Substitutions in a minibinder against a Halomonas AbiEii/AbiGii toxin family protein

The target is a nucleotidyl transferase of the AbiEii/AbiGii toxin family from Halomonas.

Target sequence: MFTRPHHKAIEAILNKFDPDFLRDSNILFGGGTRIALELHEFRESVDIDLFCIGKEAYRAARSTVTNISLGKLLRQGEKLPLWDNRDIRADRDAIRALLDGPERPIKLEIINFANDGLMPDTQQTYFPIPCVNHEGCFATKLTANADR

Starting binder sequence: NPMSLSELYKEIKKIGNYSAETAALLASVAALILEDAEKKDEDKISDEAIKQLEDAMKHLGIDSPEILELMKRFIEERLNQ

Structure prediction before any mutation:
């Protein structure tokens, strides 16, 4: 169980997702938040990044999303806590939403990752949804850092 | 030239004889702490950032002053750009 208020909110949001739909669609939780939470909350994290791996994953995600709902991405009966009731936005590259956090919004991104080089972490039991493995999390940081 | 993130990863693997997975975790930690320092427009590593590095390393079971100094150097060089 996480101790930081923002991380508790992120945990609650992660538990709203349907892990079977994510797994079957090749959608993986990654990014800096995955690392921060697994390594004892060494820093505060305020984003949730889900990676749609391959050609079909983002289409599957996009087909169930509206301006107010993530559809089948969430477990039956779950509702996304939209910050200030702002619409979910989607384009070719990502589905983006601002979600309720204790002091500021949590940014959710569901990212079109047509490059299918990210692999799942098949050993983790820490998170309720499928995750990018550790090397993949580093690879996405390496890509973001290469522009510096 | 400041150390790249890729160079940090390679040096961690070499110095500690760590697995690719462990080196990836440590390098990711340094990158995240750098991101935070950059968002705050800091020009040197803070005591808070050093504590965060130490906490992450402790969780991984790593007590290496050499790795800590390498990670600190990576962050400091990038903040001075």
């Amino acid at each position: 169980m996480f101790t930081r208020p923002h991380h508790k909110a992120i945990e609650a949001i992660l538990n709203k997702f349907d892990p079977d739909f994510l797994r079957d669609s090749n959608i993986l939780f990654g990014g800096g938040t995955r690392i921060a939470l697994e390594l004892h909350e060494f820093r505060e994290s305020v984003d949730i990044d889900l990676f749609c791996i391959g050609k079909e994953a983002y289409r599957a995600a996009r087909s169930t999303v509206t301006n107010i709902s993530l559809g089948k991405l969430l477990r039956q009966g779950e509702k996304l806590p939209l910050w200030d009731n702002r619409d979910i936005r989607a384009d070719r590259d990502a589905i983006r939403a601002l979600l309720d956090g204790p002091e500021r919004p949590i940014k959710l991104e569901i990212i079109n990752f047509a490059n299918d080089g990210l692999m799942p972490d098949t050993q983790q039991t820490y998170f309720p949804i499928p995750c990018v493995n550790h090397e993949g999390c580093f690879a996405t940081k390496l890509t973001a850092n290469a522009d510096r | 030239n400041p150390m790249s993130l890729s160079e940090l990863y390679k040096e961690i693997k070499k110095i500690g004889n760590y697995s690719a997975e462990t080196a990836a975790l440590l390098a990711s930690v340094a990158a995240l702490i750098l991101e935070d320092a950059e968002k705050k427009d800091e020009d040197k590593i803070s005591d808070e950032a050093i504590k965060q590095l130490e906490d992450a390393m402790k969780h991984l079971g790593i007590d290496s002053p050499e790795i800590l100094e390498l990670m600190k150097r990576f962050i400091e060089e990038r903040l001075n750009q």

Every structure and outcome here is a computational prediction, not a laboratory measurement.

The first design changed binder leucine 5 to histidine and leucine 25 to tyrosine. Leu5 had rested against target Phe138, Lys141, Leu142 and Asn145, and Leu25 against target Ile35 and His134. One would expect this variant to bind much more weakly than the parent sequence, meaning the best design so far. It could not be placed reliably on the target, so contacts could not explain the loss.

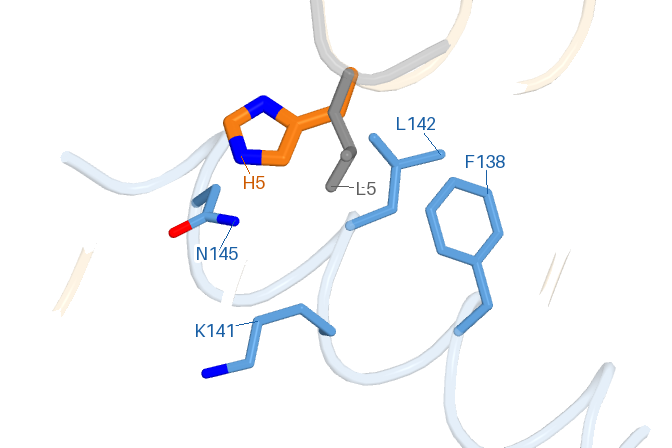
Leucine 5 to histidine near target Phe138, Lys141, Leu142 and Asn145, with the old side chain gray, the new one orange and the target blue. Throughout, dashed lines are the polar contacts of just the one model drawn; the text counts only contacts that most of the models share.

Next, binder histidine 59 was changed to asparagine. His59 had hydrogen bonded to the backbone of target Glu38 and touched Leu39 and His40. With this substitution, the modelled binder held the target about as firmly, and the parent stayed. Asn59 bonded to the target's Leu39 backbone and still met His40, probably an even exchange.

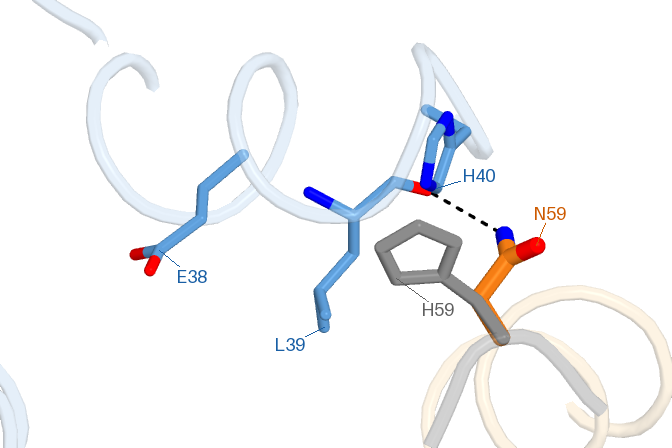
Histidine 59 to asparagine beside target Glu38, Leu39 and His40.

Binder leucine 25 to phenylalanine was paired with arginine 78 to proline. Leu25 had touched target Ile35 and His134, while Arg78 had hydrogen bonded to target Asn145 near the like-charged Arg148. Predicted affinity was roughly maintained, and neither substitution was kept. Phe25 additionally reached target Glu38, Leu39 and Cys137, binder Ser28 bonded to the target's Phe138 backbone, and Pro78 made no lasting contact. Gains and losses may have cancelled.

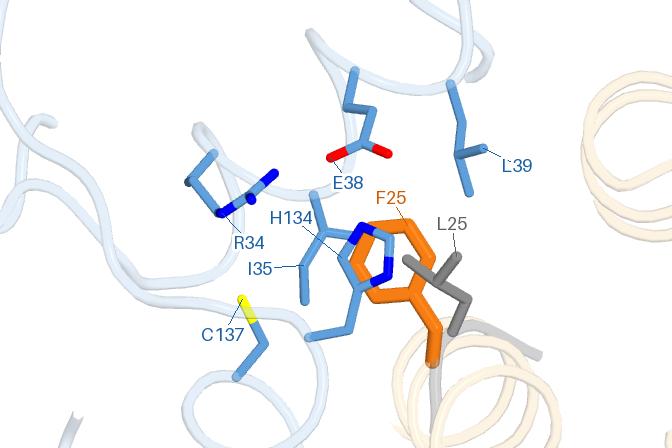
Leucine 25 to phenylalanine among target Ile35, Glu38, Leu39, His134 and Cys137.

Another design changed binder alanine 27 to lysine and leucine 60 to phenylalanine, positions that had touched target Phe138 and Leu39, respectively. The computed result was far weaker binding, with no dependable placement of the binder. Either larger side chain might have crowded its hydrophobic neighbor, but there were no contacts to confirm it.

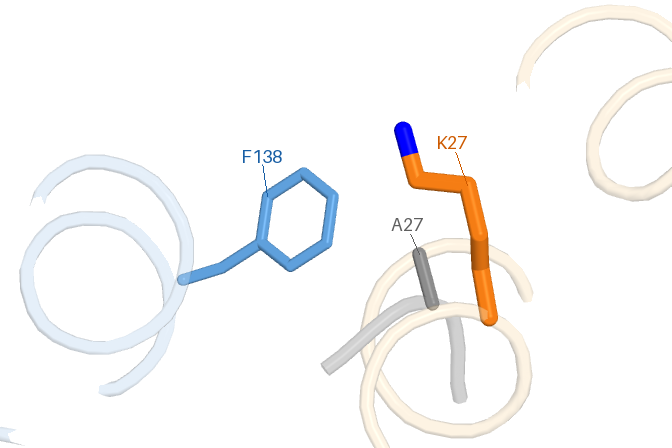
Alanine 27 to lysine next to target Phe138.

Binder serine 28 to phenylalanine, leucine 32 to tyrosine and histidine 59 to glycine came together. Ser28 had grazed target Ile35, Cys137 and Phe138, Leu32 had lain against target Gly32, Ile35, Arg43 and Lys141, and His59 had met the target's Glu38 to His40 stretch. One would expect much weaker binding than the parent's. Phe28 made broad contact, Tyr32 bonded to the target's Gly32 backbone but left Ile35, and Gly59 only brushed target His40. The neighboring rings may have been too bulky, though the glycine could also have hurt.

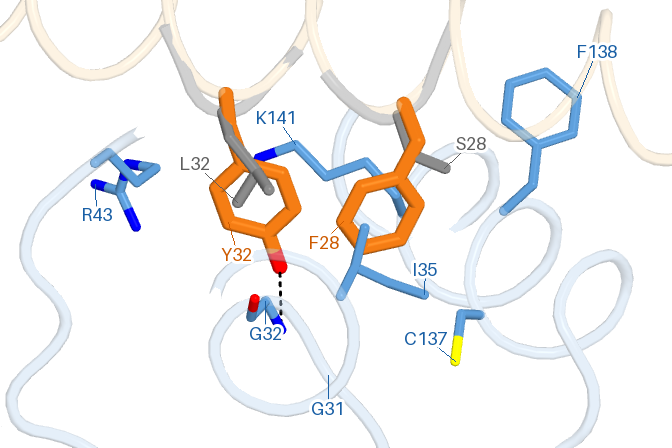
Leucine 32 to tyrosine and serine 28 to phenylalanine near target Gly32, Ile35, Arg43, Phe138 and Lys141.

Binder leucine 5 to histidine returned, now with glutamate 21 to proline. Leu5 had sat in the patch around target Phe138, and Glu21 had hydrogen bonded to target His134. The binder was predicted to hold on about as firmly, so the parent was unchanged. His5 kept target Phe138 and Leu142 and bonded to Asn145, while Pro21 leaned on target Glu135. Histidine thus seemed tolerable, casting suspicion on Tyr25 in the first design.

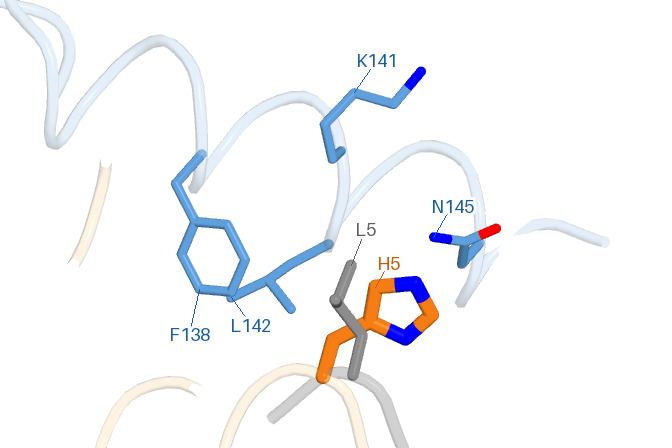
Leucine 5 to histidine against target Phe138, Lys141, Leu142 and Asn145.

Then came binder valine 29 to isoleucine and glutamate 35 to arginine. Val29 had touched target Phe42, and Glu35 had formed a salt bridge with target Lys141. Predicted affinity decreased sharply. Ile29 kept Phe42 and added target Leu39, but Arg35 put positive charge beside Lys141. Repulsion was the likelier cause, although neither substitution was tested alone.

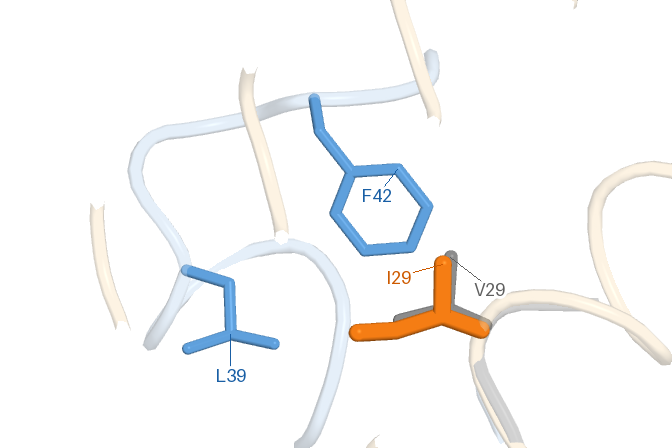
Valine 29 to isoleucine beside target Leu39 and Phe42.

Binder glutamate 21, which had both touched and hydrogen bonded to target His134, was changed to serine. The computation gave tighter binding, and this became the parent sequence. Ser21 kept the hydrogen bond, and binder Ala20 settled against target Glu135. A short, neutral side chain plausibly preserved the bond without bringing negative charge near that glutamate.

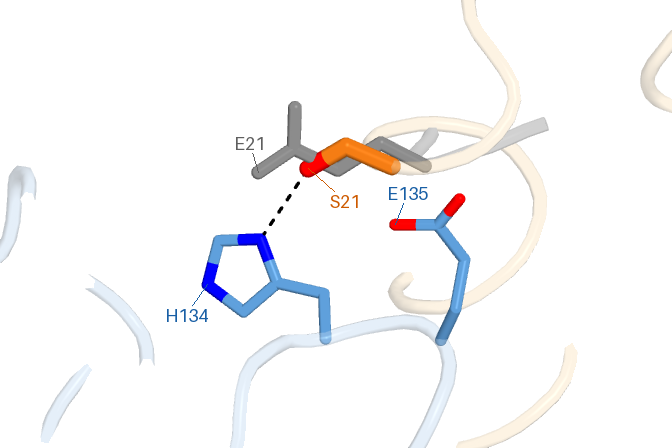
Glutamate 21 to serine near target His134 and Glu135.

The next substitution was binder leucine 32 to alanine, at the position touching target Gly32, Ile35, Arg43 and Lys141. One would expect this variant to bind far more weakly than its parent. Ala32 reached only Arg43, apparently giving up the leucine's packing with nothing to replace it.

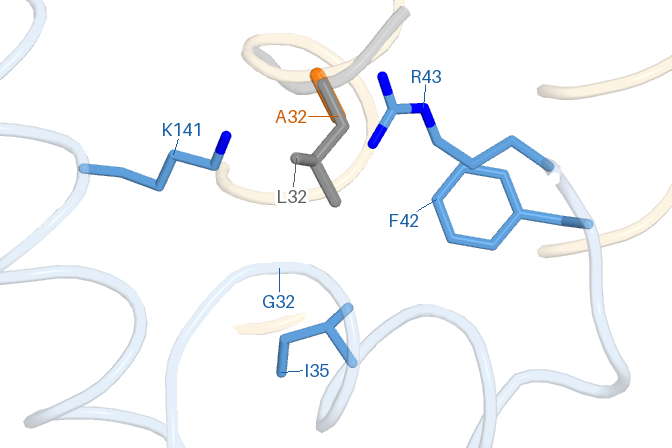
Leucine 32 to alanine among target Gly32, Ile35, Arg43 and Lys141.

Binder leucine 5 to isoleucine was combined with leucine 32 to phenylalanine. Leu5 had touched target Phe138, Lys141 and Leu142, and Leu32 had occupied the site between target Ile35, Arg43 and Lys141. The modelled binder held the target much less firmly. Ile5 lost target Lys141, Phe32 lost target Ile35, and binder Gln52 came off target Phe42. Both replacements were hydrophobic, so shape was probably the problem.

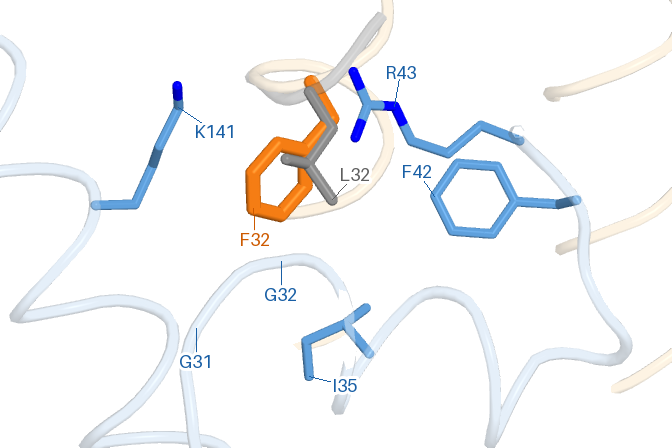
Leucine 32 to phenylalanine near target Gly32, Ile35, Arg43 and Lys141.

Binder alanine 24, nestled against target His134, Glu135 and Phe138, was changed to leucine. Predicted affinity decreased. Leu24 no longer touched His134, binder Ala20 and Leu25 lost target Glu135 and Ile35, respectively, and binder Gln52 lost its bond to the target's Phe42 backbone. The larger side chain may have propped the helices apart.

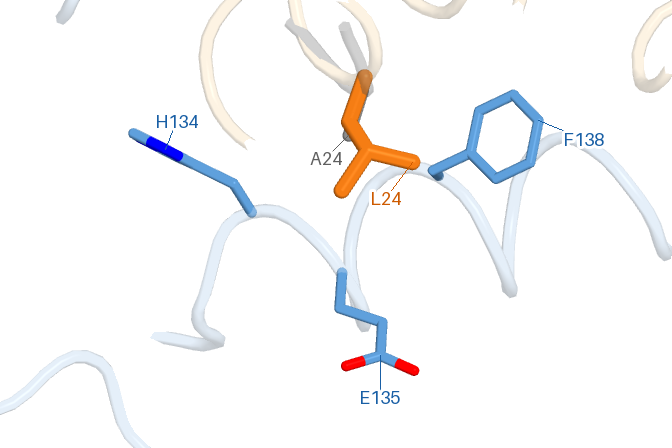
Alanine 24 to leucine facing target His134, Glu135 and Phe138.

Binder leucine 32 to phenylalanine was next paired with leucine 60 to glycine. Leu32 had contacted target Gly32, Ile35, Arg43 and Lys141, and Leu60 target Leu39. Weaker binding was computed. Phe32 retained the leucine's partners, but Gly60 lost steady contact, and binder Ala56 and His59 slipped off target Phe42 and His40, respectively. Glycine may have loosened the binder's third helix, though the ring could have shared the blame.

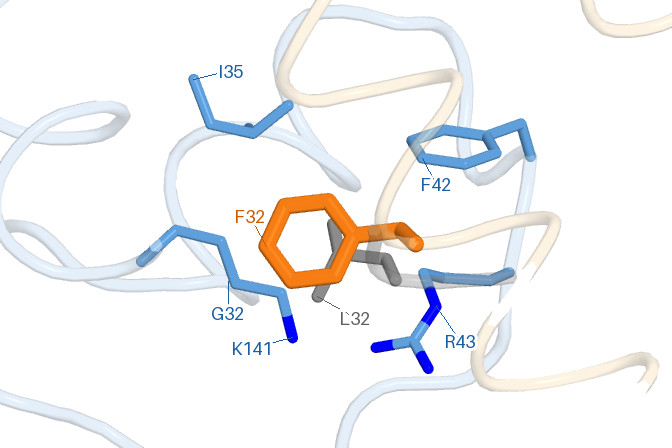
Leucine 32 to phenylalanine among target Gly32, Ile35, Phe42, Arg43 and Lys141.

Binder aspartate 36, the salt bridge partner of target Arg43, was changed to leucine. One would expect weaker binding than the parent's. Leu36 scarcely reached the arginine and could not complement its charge, which likely explained the loss.

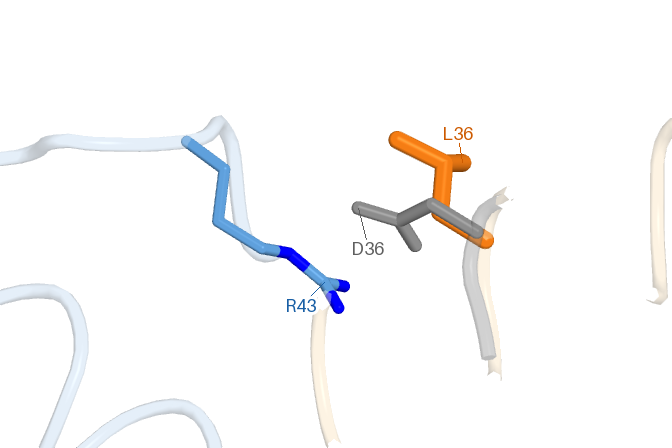
Aspartate 36 to leucine beside target Arg43.

Binder serine 6, in only glancing contact with target Leu142, was changed to histidine. The modelled binder held the target about as firmly, and the substitution was not kept. His6 merely skimmed target Phe138 and Leu142, suggesting a peripheral position.

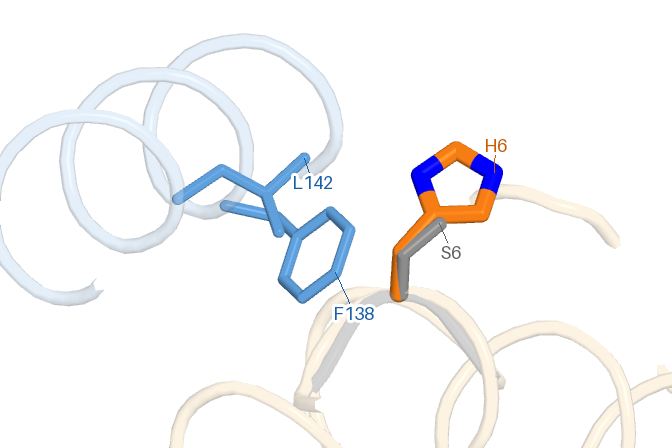
Serine 6 to histidine near target Phe138 and Leu142.

Binder alanine 20 to serine came with leucine 32 to aspartate. Ala20 had touched target Glu135, and Leu32 had lain against target Gly32, Ile35, Arg43 and Lys141. Predicted affinity increased, making this the parent sequence. Asp32 gave up Gly32 and Ile35 but formed salt bridges with Arg43 and Lys141, while binder Glu35 lost its own bridge to Lys141. Ser20 stayed against target Glu135, which gained a hydrogen bond from the binder's Ser21 backbone. Unlike alanine, aspartate plausibly repaid the lost packing through charge pairing, though Ser20 may also have helped.

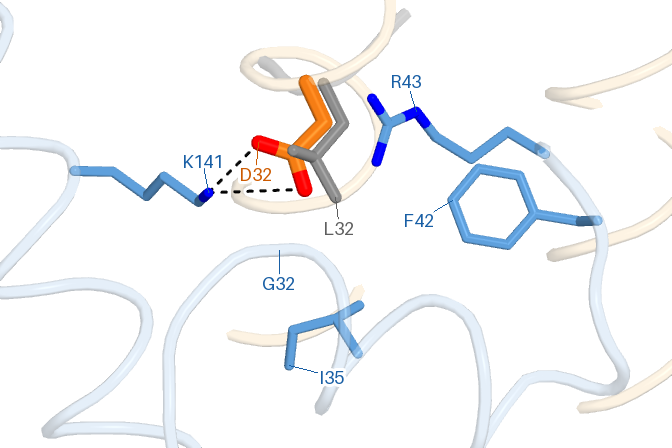
Leucine 32 to aspartate near target Gly32, Ile35, Arg43 and Lys141.

Binder serine 20 to lysine and glutamine 52 to isoleucine altered positions touching target Glu135 and Phe42, respectively. The computed result was much weaker binding. Both new residues kept those partners, but Lys20 formed no salt bridge. Binder Ser21 lost its bond to target Glu135, Leu5 left target Lys141, and Ile33 left target Phe42. The binder may have shifted, but the contacts did not single out either substitution.

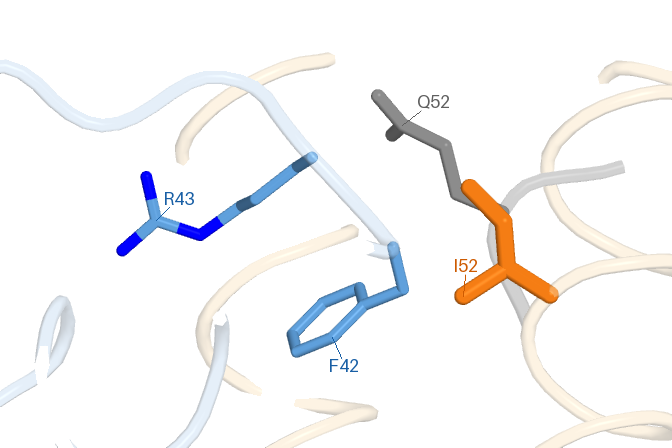
Glutamine 52 to isoleucine beside target Phe42 and Arg43.

Binder alanine 24 to serine, serine 28 to isoleucine and histidine 59 to glutamate were made together. Ala24 had touched target His134 and Phe138, Ser28 target Lys141, and His59 the target's Glu38 backbone, Leu39 and His40. One would expect tighter binding than the parent's, and all three were kept. Ser24 retained its partners, Glu59 lost only the backbone bond, and Ile28 lodged against target Ile35, Cys137 and Phe138. Binder Glu35 also regained its bridge to target Lys141. Ile28 may have restored the hydrophobic contact that position 32 had surrendered, but its contribution was not isolated.

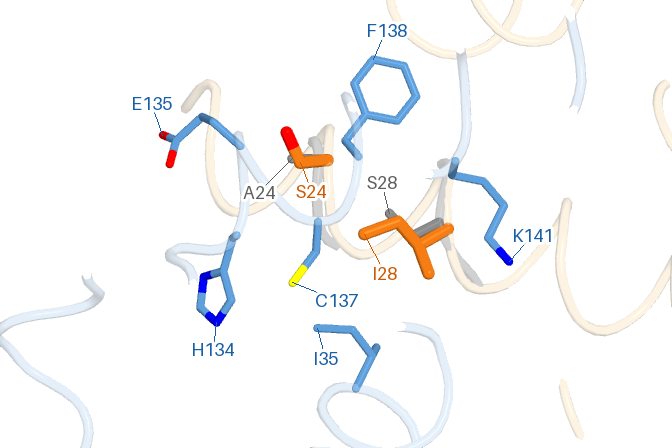
Serine 28 to isoleucine and alanine 24 to serine near target Ile35, His134, Cys137 and Phe138.

That design was the best overall, with a confidently modelled interface and far tighter predicted binding than the start. It carried Ser20, Ser21, Ser24, Ile28, Asp32 and Glu59.

Final binder sequence: NPMSLSELYKEIKKIGNYSSSTASLLAIVAADILEDAEKKDEDKISDEAIKQLEDAMKELGIDSPEILELMKRFIEERLNQ

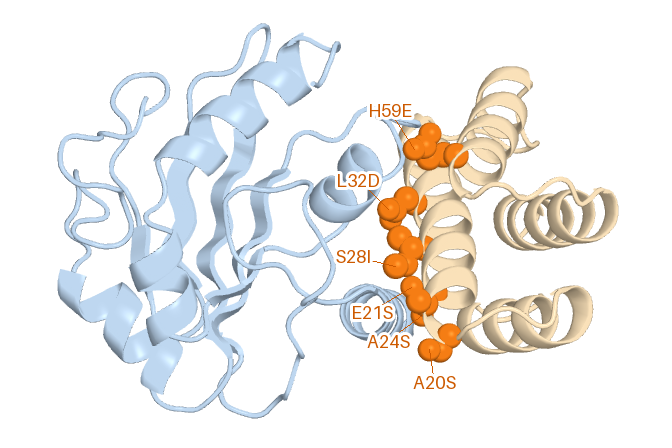
The final complex, with the target pale blue, the binder pale orange and the side chains that differ from the start as orange spheres.

For this target, the predictions favor a binder whose second helix changes chemistry along its length. Small side chains at binder positions 20, 21 and 24 suited target His134 and Glu135. In the middle, binder Leu25, Ala27 and Ile28, helped by Leu5 and Tyr9 from the first helix, covered the hydrophobic surface around target Ile35 and Phe138. Farther along, acidic residues at binder positions 32, 35, 36 and 38 paired with target Arg43, Lys141 and Arg148. Binder Val29, Ile33, Gln52, Ala56 and Leu60 supplied packing against the target loop bearing Leu39 and Phe42.

The predictions argue most directly against leucine at binder position 24 or 36 and alanine at 32. Less certainly, since these came with other substitutions, they disfavor aromatic rings at 32, positive charge at 20, 27 or 35, and glycine or phenylalanine at 60.